# Minibinder variants against a Glaciecola lipoprotein

The target is the ABC-type transport auxiliary lipoprotein component domain-containing protein from Glaciecola.

Target sequence: MQKMFMLTVFCLLVMSCGTISRSPDPTYYLFDAEPAAQKQRTTNARIKLEKINLPDYLSTNQLVMRDTGQVLIKANYHSWADSLDDAIGRALLNDLNNLNENSEFVSRCNSCDSISVTIEHFYPGADGKLLLSGFFEISSKNAENTLSRFQFVDDLSIDGYANAVKQMREQVGTLAAQINLKL

Starting binder: MSETVIYKIVIDGKEYYLAIHDGKKYILDLDYEILGETTREFPDKIPVFQPETIDKVKEKLNQ

Co-folded model of the target and the binder:
Amino acid sequence: MQKMFMLTVFCLLVMSCGTISRSPDPTYYLFDAEPAAQKQRTTNARIKLEKINLPDYLSTNQLVMRDTGQVLIKANYHSWADSLDDAIGRALLNDLNNLNENSEFVSRCNSCDSISVTIEHFYPGADGKLLLSGFFEISSKNAENTLSRFQFVDDLSIDGYANAVKQMREQVGTLAAQINLKL
Amino acid sequence: MSETVIYKIVIDGKEYYLAIHDGKKYILDLDYEILGETTREFPDKIPVFQPETIDKVKEKLNQ
């Protein structure tokens, strides 16, 4: 009786521990799913894309959402598959190389003109708006540096984080187009 | 400013809406009936952006 009771309690405790460990599996989001297209270019010019500058609140692996007022939340079970700065950088390189017929965009170059991108805001909001804002700077050896600000606000109409990530990827494409227009 | 934030949540395997309205949290069923006020936290809540859902929930909470 005592031994059977101790074994039964142990089995129940083990089953309870297993049940307690059944937290939802995290979802990991990819940002740059398209392969780079090969292109013949009209020149051999290269332009360096510098590492993307992110604010600290975007430098975590969790997806971020604006709640109410000036409050941000971090999603407990929704994370970026890569660091977000690297994911944005690869997406921008891909989109710029697809858009531009003259120059190749690269992540390394010692003597190239360069593009520096700083993100200030990049998240869905509870108000149903998706915000991407910041600035980019184009640096050239033979010209003054130029600085351009950007702010993209799009409507969210599909619930959850998956569609928000899809629309965030599209906003990076819009940024690439604006950078390309300034070159 | 009267902000309304809406999430979808799961309680005992069933879906509900969690609405934050004027600083209070309400649970609604999927037919938009208010089931009660809560202080409970829901860490795996999913944001609701669909305009029709938002409009219906706001309508119920403002009545």
């Amino acid at each position: 009786m005592q031994k059977m009771f101790m074994l039964t309690v142990f089995c129940l405790l083990v089953m309870s521990c297993g049940t307690i460990s059944r937290s939802p599996d995290p979802t990991y989001y990819l940002f740059d799913a398209e392969p780079a297209a090969q292109k013949q270019r009209t020149t051999n010019a290269r332009i360096k894309l510098e590492k993307i500058n992110l604010p600290d609140y975007l430098s975590t692996n969790q997806l971020v959402m604006r709640d109410t007022g000036q409050v941000l939340i971090k999603a407990n079970y929704h994370s970026w598959a890569d660091s977000l700065d690297d994911a944005i950088g690869r997406a921008l390189l891909n989109d710029l190389n697809n858009l531009n017929e003259n120059s190749e965009f690269v992540s390394r170059c010692n003597s190239c003109d360069s593009i520096s991108v700083t993100i200030e805001h990049f998240y869905p909001g509870a108000d149903g708006k998706l915000l991407l804002s910041g600035f980019f700077e184009i640096s050239s050896k033979n010209a003054e540096n130029t600085l351009s600000r950007f702010q993209f606000v799009d409507d969210l109409s599909i619930d959850g984080y998956a569609n928000a990530v899809k629309q965030m990827r599209e906003q990076v494409g819009t940024l690439a187009a604006q950078i390309n227009l300034k070159l | 400013m009267s902000e309304t934030v809406i999430y979808k949540i799961v309680i005992d395997g069933k879906e509900y809406y969690l609405a934050i309205h004027d600083g209070k949290k309400y649970i609604l069923d999927l037919d938009y009936e208010i089931l009660g006020e809560t202080t409970r936290e829901f860490p795996d809540k999913i944001p609701v952006f669909q305009p029709e859902t938002i409009d219906k929930v706001k309508e119920k909470l403002n009545q």

All structures and binding effects here are model predictions, not experimental findings.

## 1. Pro51 to Lys

Binder Pro51, in the helix, rests against target Ser157. Entry for Pro51 to Lys: relative to the starting design, predicted binding improves, and the substitution is kept. The lysine has no lasting partner, but binder Phe49, Gln50 and Ile54 gain contacts with target Gly160, Ser157 and Asp127, respectively. Removing the rigid proline may let these neighbours settle.

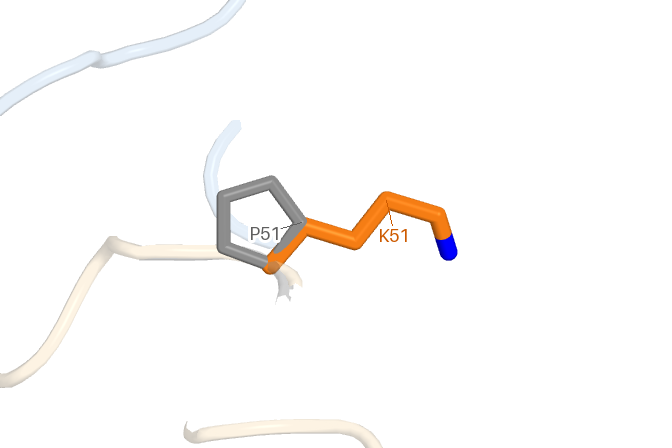
Binder Pro51 to Lys, old side chain (gray) overlaid on the new pose (orange), with no target residue (elsewhere blue) close enough to draw. In every panel, a dashed line is a polar contact in that particular model; some don't hold up in repeat predictions, and the text doesn't count them.

## 2. Tyr16 to Val and Phe49 to Ile

Binder Tyr16, in strand 2, touches target Phe10, while binder loop residue Phe49 nestles among target Met65, Pro124, Gly125, Gly128 and Leu156. For this double mutant, predicted affinity falls sharply relative to the best design so far. No reliable pose emerges. Losing the ring at 49 is a plausible cause, though the substitutions are not separated.

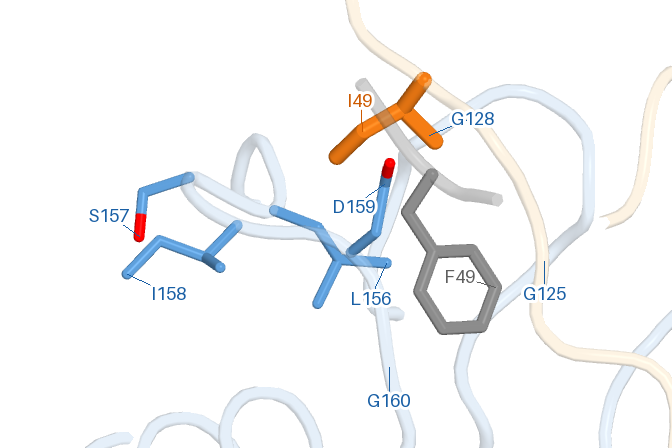
Binder Phe49 to Ile, with target Gly125, Gly128 and Leu156 through Gly160.

## 3. Asp44 to Glu

Binder loop residue Asp44 lies against target Pro24. Once Glu is in its place, affinity is expected to be about unchanged, and Asp stays. Glutamate keeps both the charge and the contact, which may explain why its extra length is tolerated.

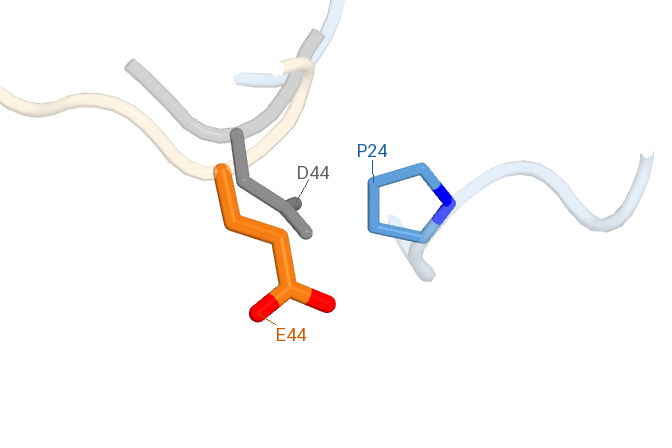
Binder Asp44 to Glu, beside target Pro24.

## 4. Leu35 to Val and Pro47 to Gln

Binder Leu35, in strand 4, touches target Phe10. Binder loop residue Pro47 fits against target Met65, Gly160 and Tyr161, with a backbone hydrogen bond to Gly160. Checked in silico, the pair looks like a large downgrade. Val35 loses its contact, Gln47 keeps the hydrogen bond but packs less widely, and the pose shifts. The proline may help position the loop, but its share is not isolated.

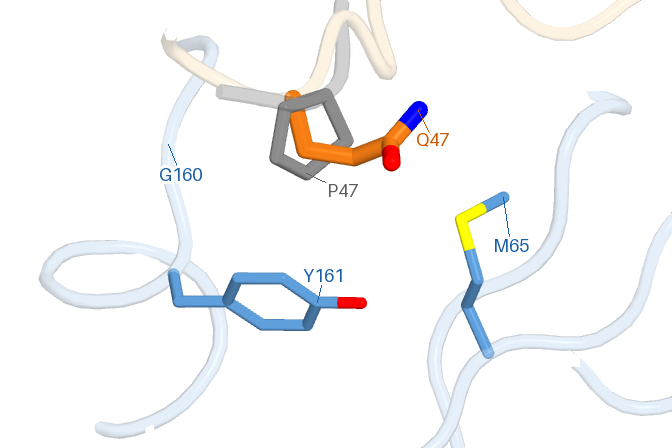
Binder Pro47 to Gln, with target Met65, Gly160 and Tyr161.

## 5. Ile46 to Tyr

Binder loop residue Ile46 touches target Gly160. Should it become Tyr, recognition of the target is predicted to deteriorate. The tyrosine also reaches target Asp159, whose salt bridge with binder Lys8 disappears. The bulky ring may crowd out that charge pair.

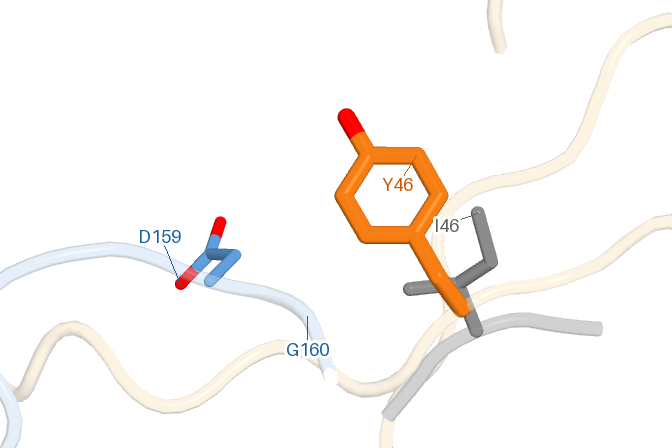
Binder Ile46 to Tyr, with target Asp159 and Gly160.

## 6. Val48 to Arg

Binder Val48, in the same loop, leans on target Asp159. Entry for Val48 to Arg: relative to the best design so far, modelled binding deteriorates severely. The binder can no longer be placed with confidence. Although arginine complements the nearby acid in charge, the loop may need valine's compact, branched shape.

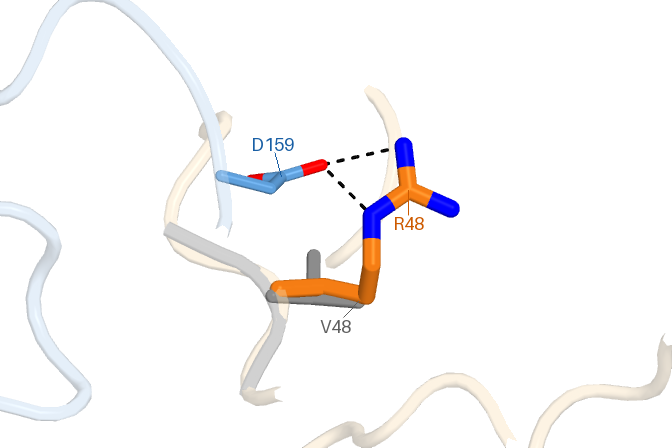
Binder Val48 to Arg, beside target Asp159.

## 7. Phe49 to Leu

Binder Phe49 fills the site between target Met65, Pro124 and Leu156. For the Leu mutant, computed affinity falls far below the best design so far. Leucine retains only the contact with target Leu156 and the backbone hydrogen bond to target Asp159. Hydrophobicity alone seems insufficient: the site probably needs the reach and flat face of a ring.

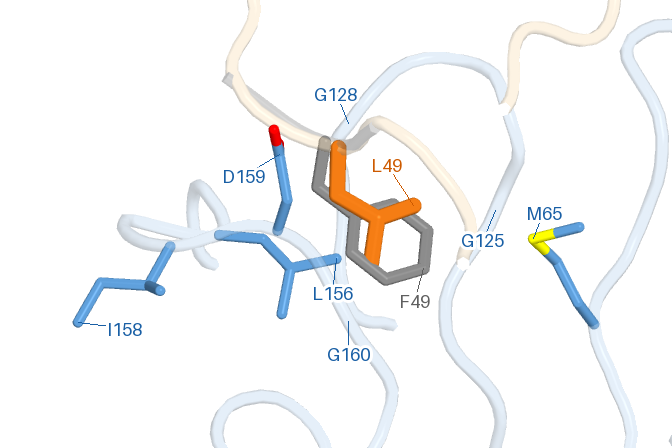
Binder Phe49 to Leu, among target residues including Met65, Gly125, Leu156 and Asp159.

## 8. Leu35 to Trp

Binder Leu35 meets target Phe10 from strand 4. Once Trp is in the sequence there, predicted affinity is about the same, and Leu is retained. Tryptophan holds the contact while binder Tyr16 loses its own with Phe10, so the larger ring may merely redistribute packing.

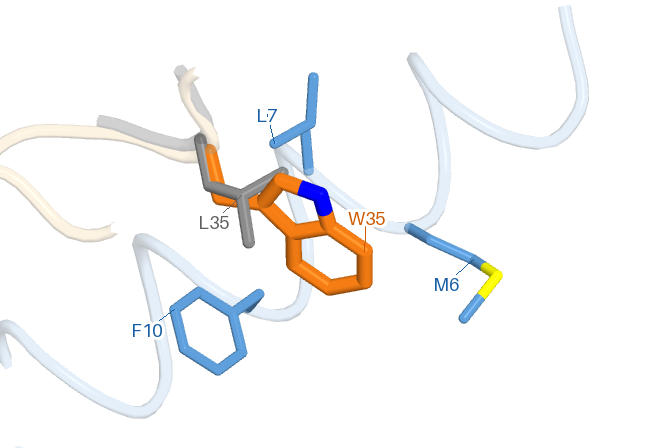
Binder Leu35 to Trp, with target Met6, Leu7 and Phe10.

## 9. Leu35 to Arg

Binder Leu35, against target Phe10, now takes a charged side chain. Checked in silico, Leu35 to Arg looks like a wash and is set aside. Neither Arg35 nor binder Tyr16 stays on Phe10, suggesting that this hydrophobic patch contributes little.

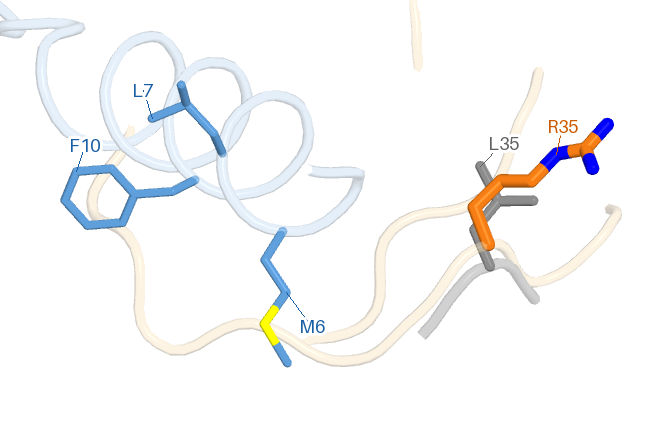
Binder Leu35 to Arg, with target Met6, Leu7 and Phe10.

## 10. Ile11 to Phe and Pro43 to Asp

Binder Ile11, in strand 1, grazes target Phe10 and Val14; binder loop residue Pro43 touches target Pro24 and Tyr77. Should both substitutions be made, modelled recognition continues essentially unaltered, and neither is kept. Asp43 preserves the proline's contacts, and Phe11 reaches target Leu12 and Leu13. Packing lost on target Phe10 and Gly160 may offset any gain.

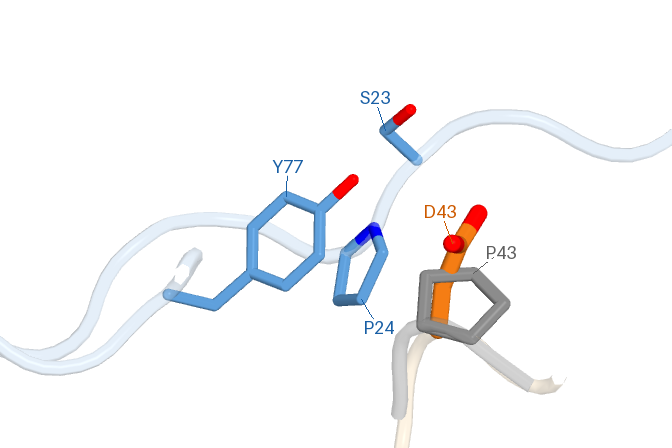
Binder Pro43 to Asp, with target Ser23, Pro24 and Tyr77.

## 11. Lys45 to Pro

Binder loop residue Lys45 has no consistent target partner. Entry for Lys45 to Pro: relative to the best design so far, predicted binding improves, and the substitution carries forward. Proline also lacks a partner, but binder Asp44 now touches target Tyr77 and hydrogen-bonds to target His78, while binder Pro43 and Ile46 shed some packing. A stiffer backbone probably favors a useful loop shape.

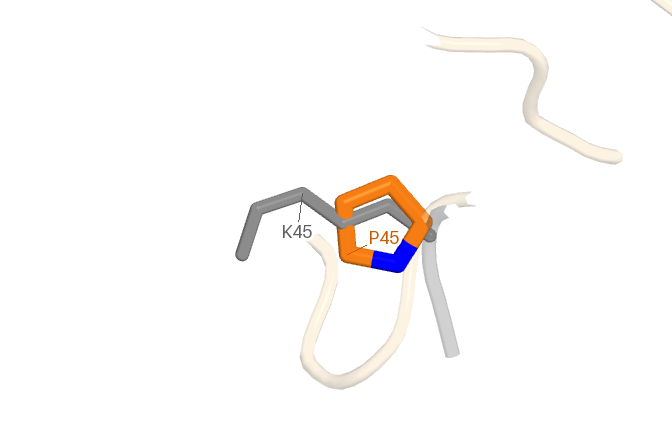
Binder Lys45 to Pro, with no target residue near enough to draw.

## 12. Lys8 to Glu and Pro47 to Val

Binder Lys8, in strand 1, forms a salt bridge with target Asp159; binder Pro47 sits on target Met65, Gly160 and Tyr161. For this mutant, predicted affinity falls steeply relative to the best design so far. Val47 keeps the proline's contacts, whereas Glu8 puts a negative charge beside Asp159. Repulsion and a looser loop could both contribute.

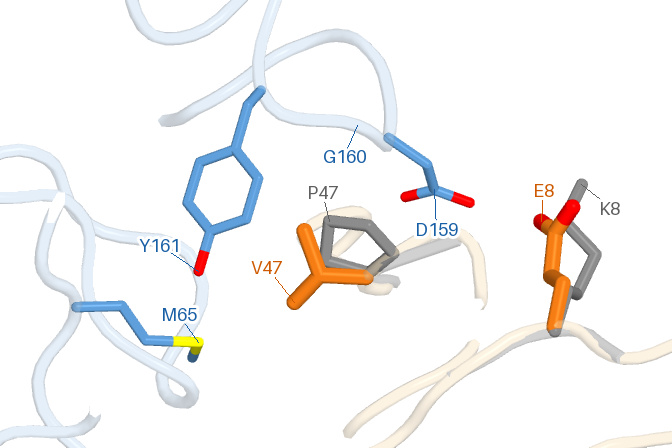
Binder Pro47 to Val and Lys8 to Glu, old binder overlaid on the new pose, with target Met65, Asp159, Gly160 and Tyr161.

## 13. Ile54 to Val

Binder Ile54, in the helix, presses against target Asp127. Once Val replaces it, affinity is expected to be lower. Valine only brushes target Ala126, and binder Glu3 loses its hydrogen bond to target Gly69. The shorter side chain apparently cannot span the gap.

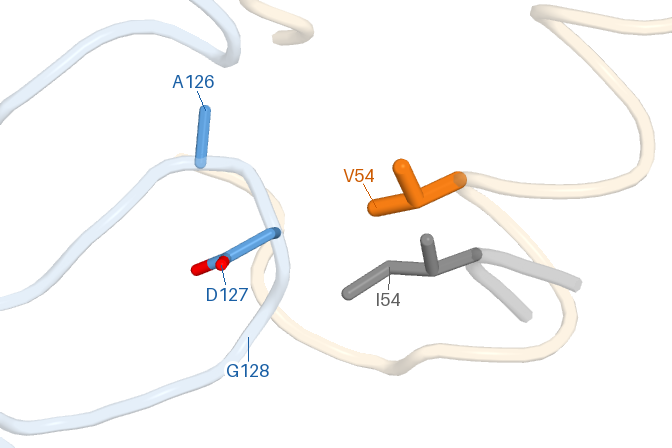
Binder Ile54 to Val, with target Ala126, Asp127 and Gly128.

## 14. Glu3 to Ser and Lys58 to Met

Binder Glu3, in the N-terminal loop, hydrogen-bonds to target Thr68 and Gly69 but lies near the like-charged target Asp67. Binder Lys58, in the helix, makes no persistent contact. Checked in silico, the pair looks like an upgrade, and both are kept. Ser3 hydrogen-bonds to Asp67, and binder Ser2 and Thr4 gain backbone hydrogen bonds to Thr68. Relief of repulsion is a likely reason, although Met58, still without a partner, could help indirectly.

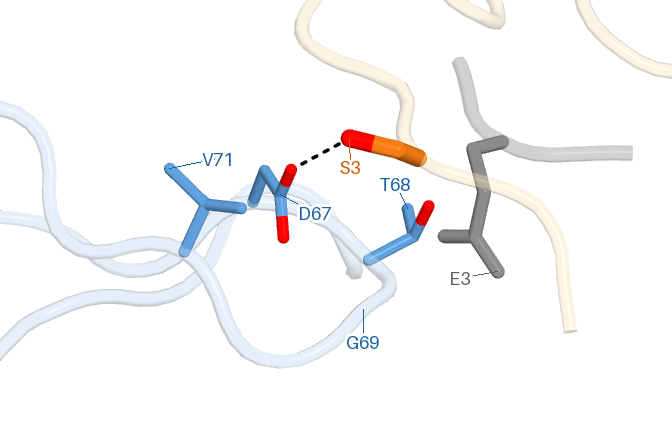
Binder Glu3 to Ser, with target Asp67, Thr68, Gly69 and Val71.

## 15. Lys8 to Arg and Val48 to Glu

Binder Lys8 and Val48 both touch target Asp159, the lysine through a salt bridge. Should both substitutions be made, recognition is predicted to deteriorate. Arg8 preserves the bridge, while Glu48 sets one acid beside another. That repulsion is the likelier cause, though neither substitution is tested alone.

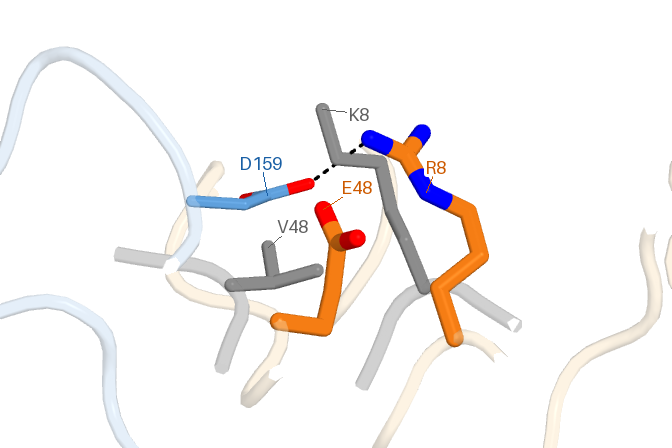
Binder Val48 to Glu and Lys8 to Arg, around target Asp159.

## 16. Tyr7 to Phe and Gln50 to Asn

Binder Tyr7, in strand 1, skims target Met65 and Ile73. Binder loop residue Gln50 touches target Asp159 and bonds to it through the backbone. Entry for this pair: predicted binding stays about level with the best design so far, which stands. Phe7 remains peripheral, and Asn50 keeps the hydrogen bond, suggesting that the backbone matters most at 50.

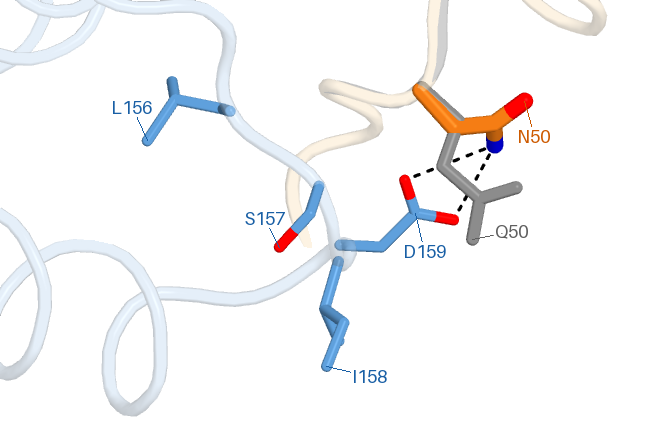
Binder Gln50 to Asn, with target Leu156 through Asp159.

## The best design

The best design overall combines Glu3 to Ser, Lys45 to Pro, Pro51 to Lys and Lys58 to Met. It is predicted to bind far better than the start, with a confidently modelled interface.

Final binder: MSSTVIYKIVIDGKEYYLAIHDGKKYILDLDYEILGETTREFPDPIPVFQKETIDKVMEKLNQ

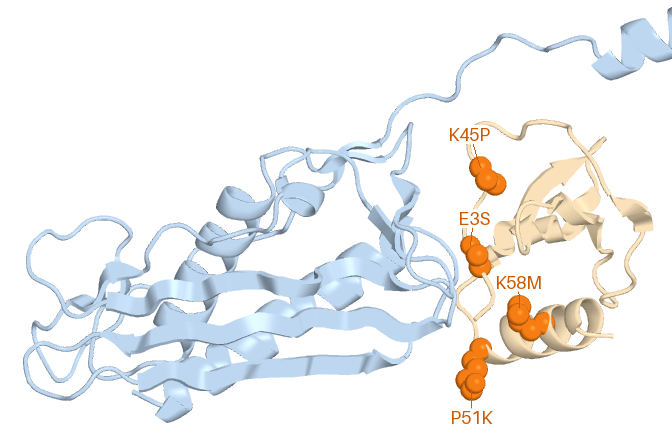
The final complex, with the target pale blue, the binder pale orange and side chains that differ from the start as orange spheres.

## What this target wants

The predictions favor a binder loop laid along target Asp159 to Tyr161, secured by backbone hydrogen bonds from binder positions 47, 49 and 50. Within that loop they favor aromatic Phe49, compact Val48 and Ile46, and probably Pro47, which is only tested alongside other substitutions. Proline at binder 45 and lysine instead of proline at 51 appear to help through backbone shape.

Around the loop, the models prefer binder Ile54 reaching target Asp127. Paired substitutions also point to a positive charge at binder 8, facing target Asp159, and a small, neutral hydrogen-bonding residue at binder 3, facing target Asp67. Packing on target Phe10 seems dispensable.

On the binder, the predictions argue against aliphatic replacements at 49, a bulky ring at 46, long charged side chains at 48, shortening at 54, and acids placed near target Asp67 or Asp159.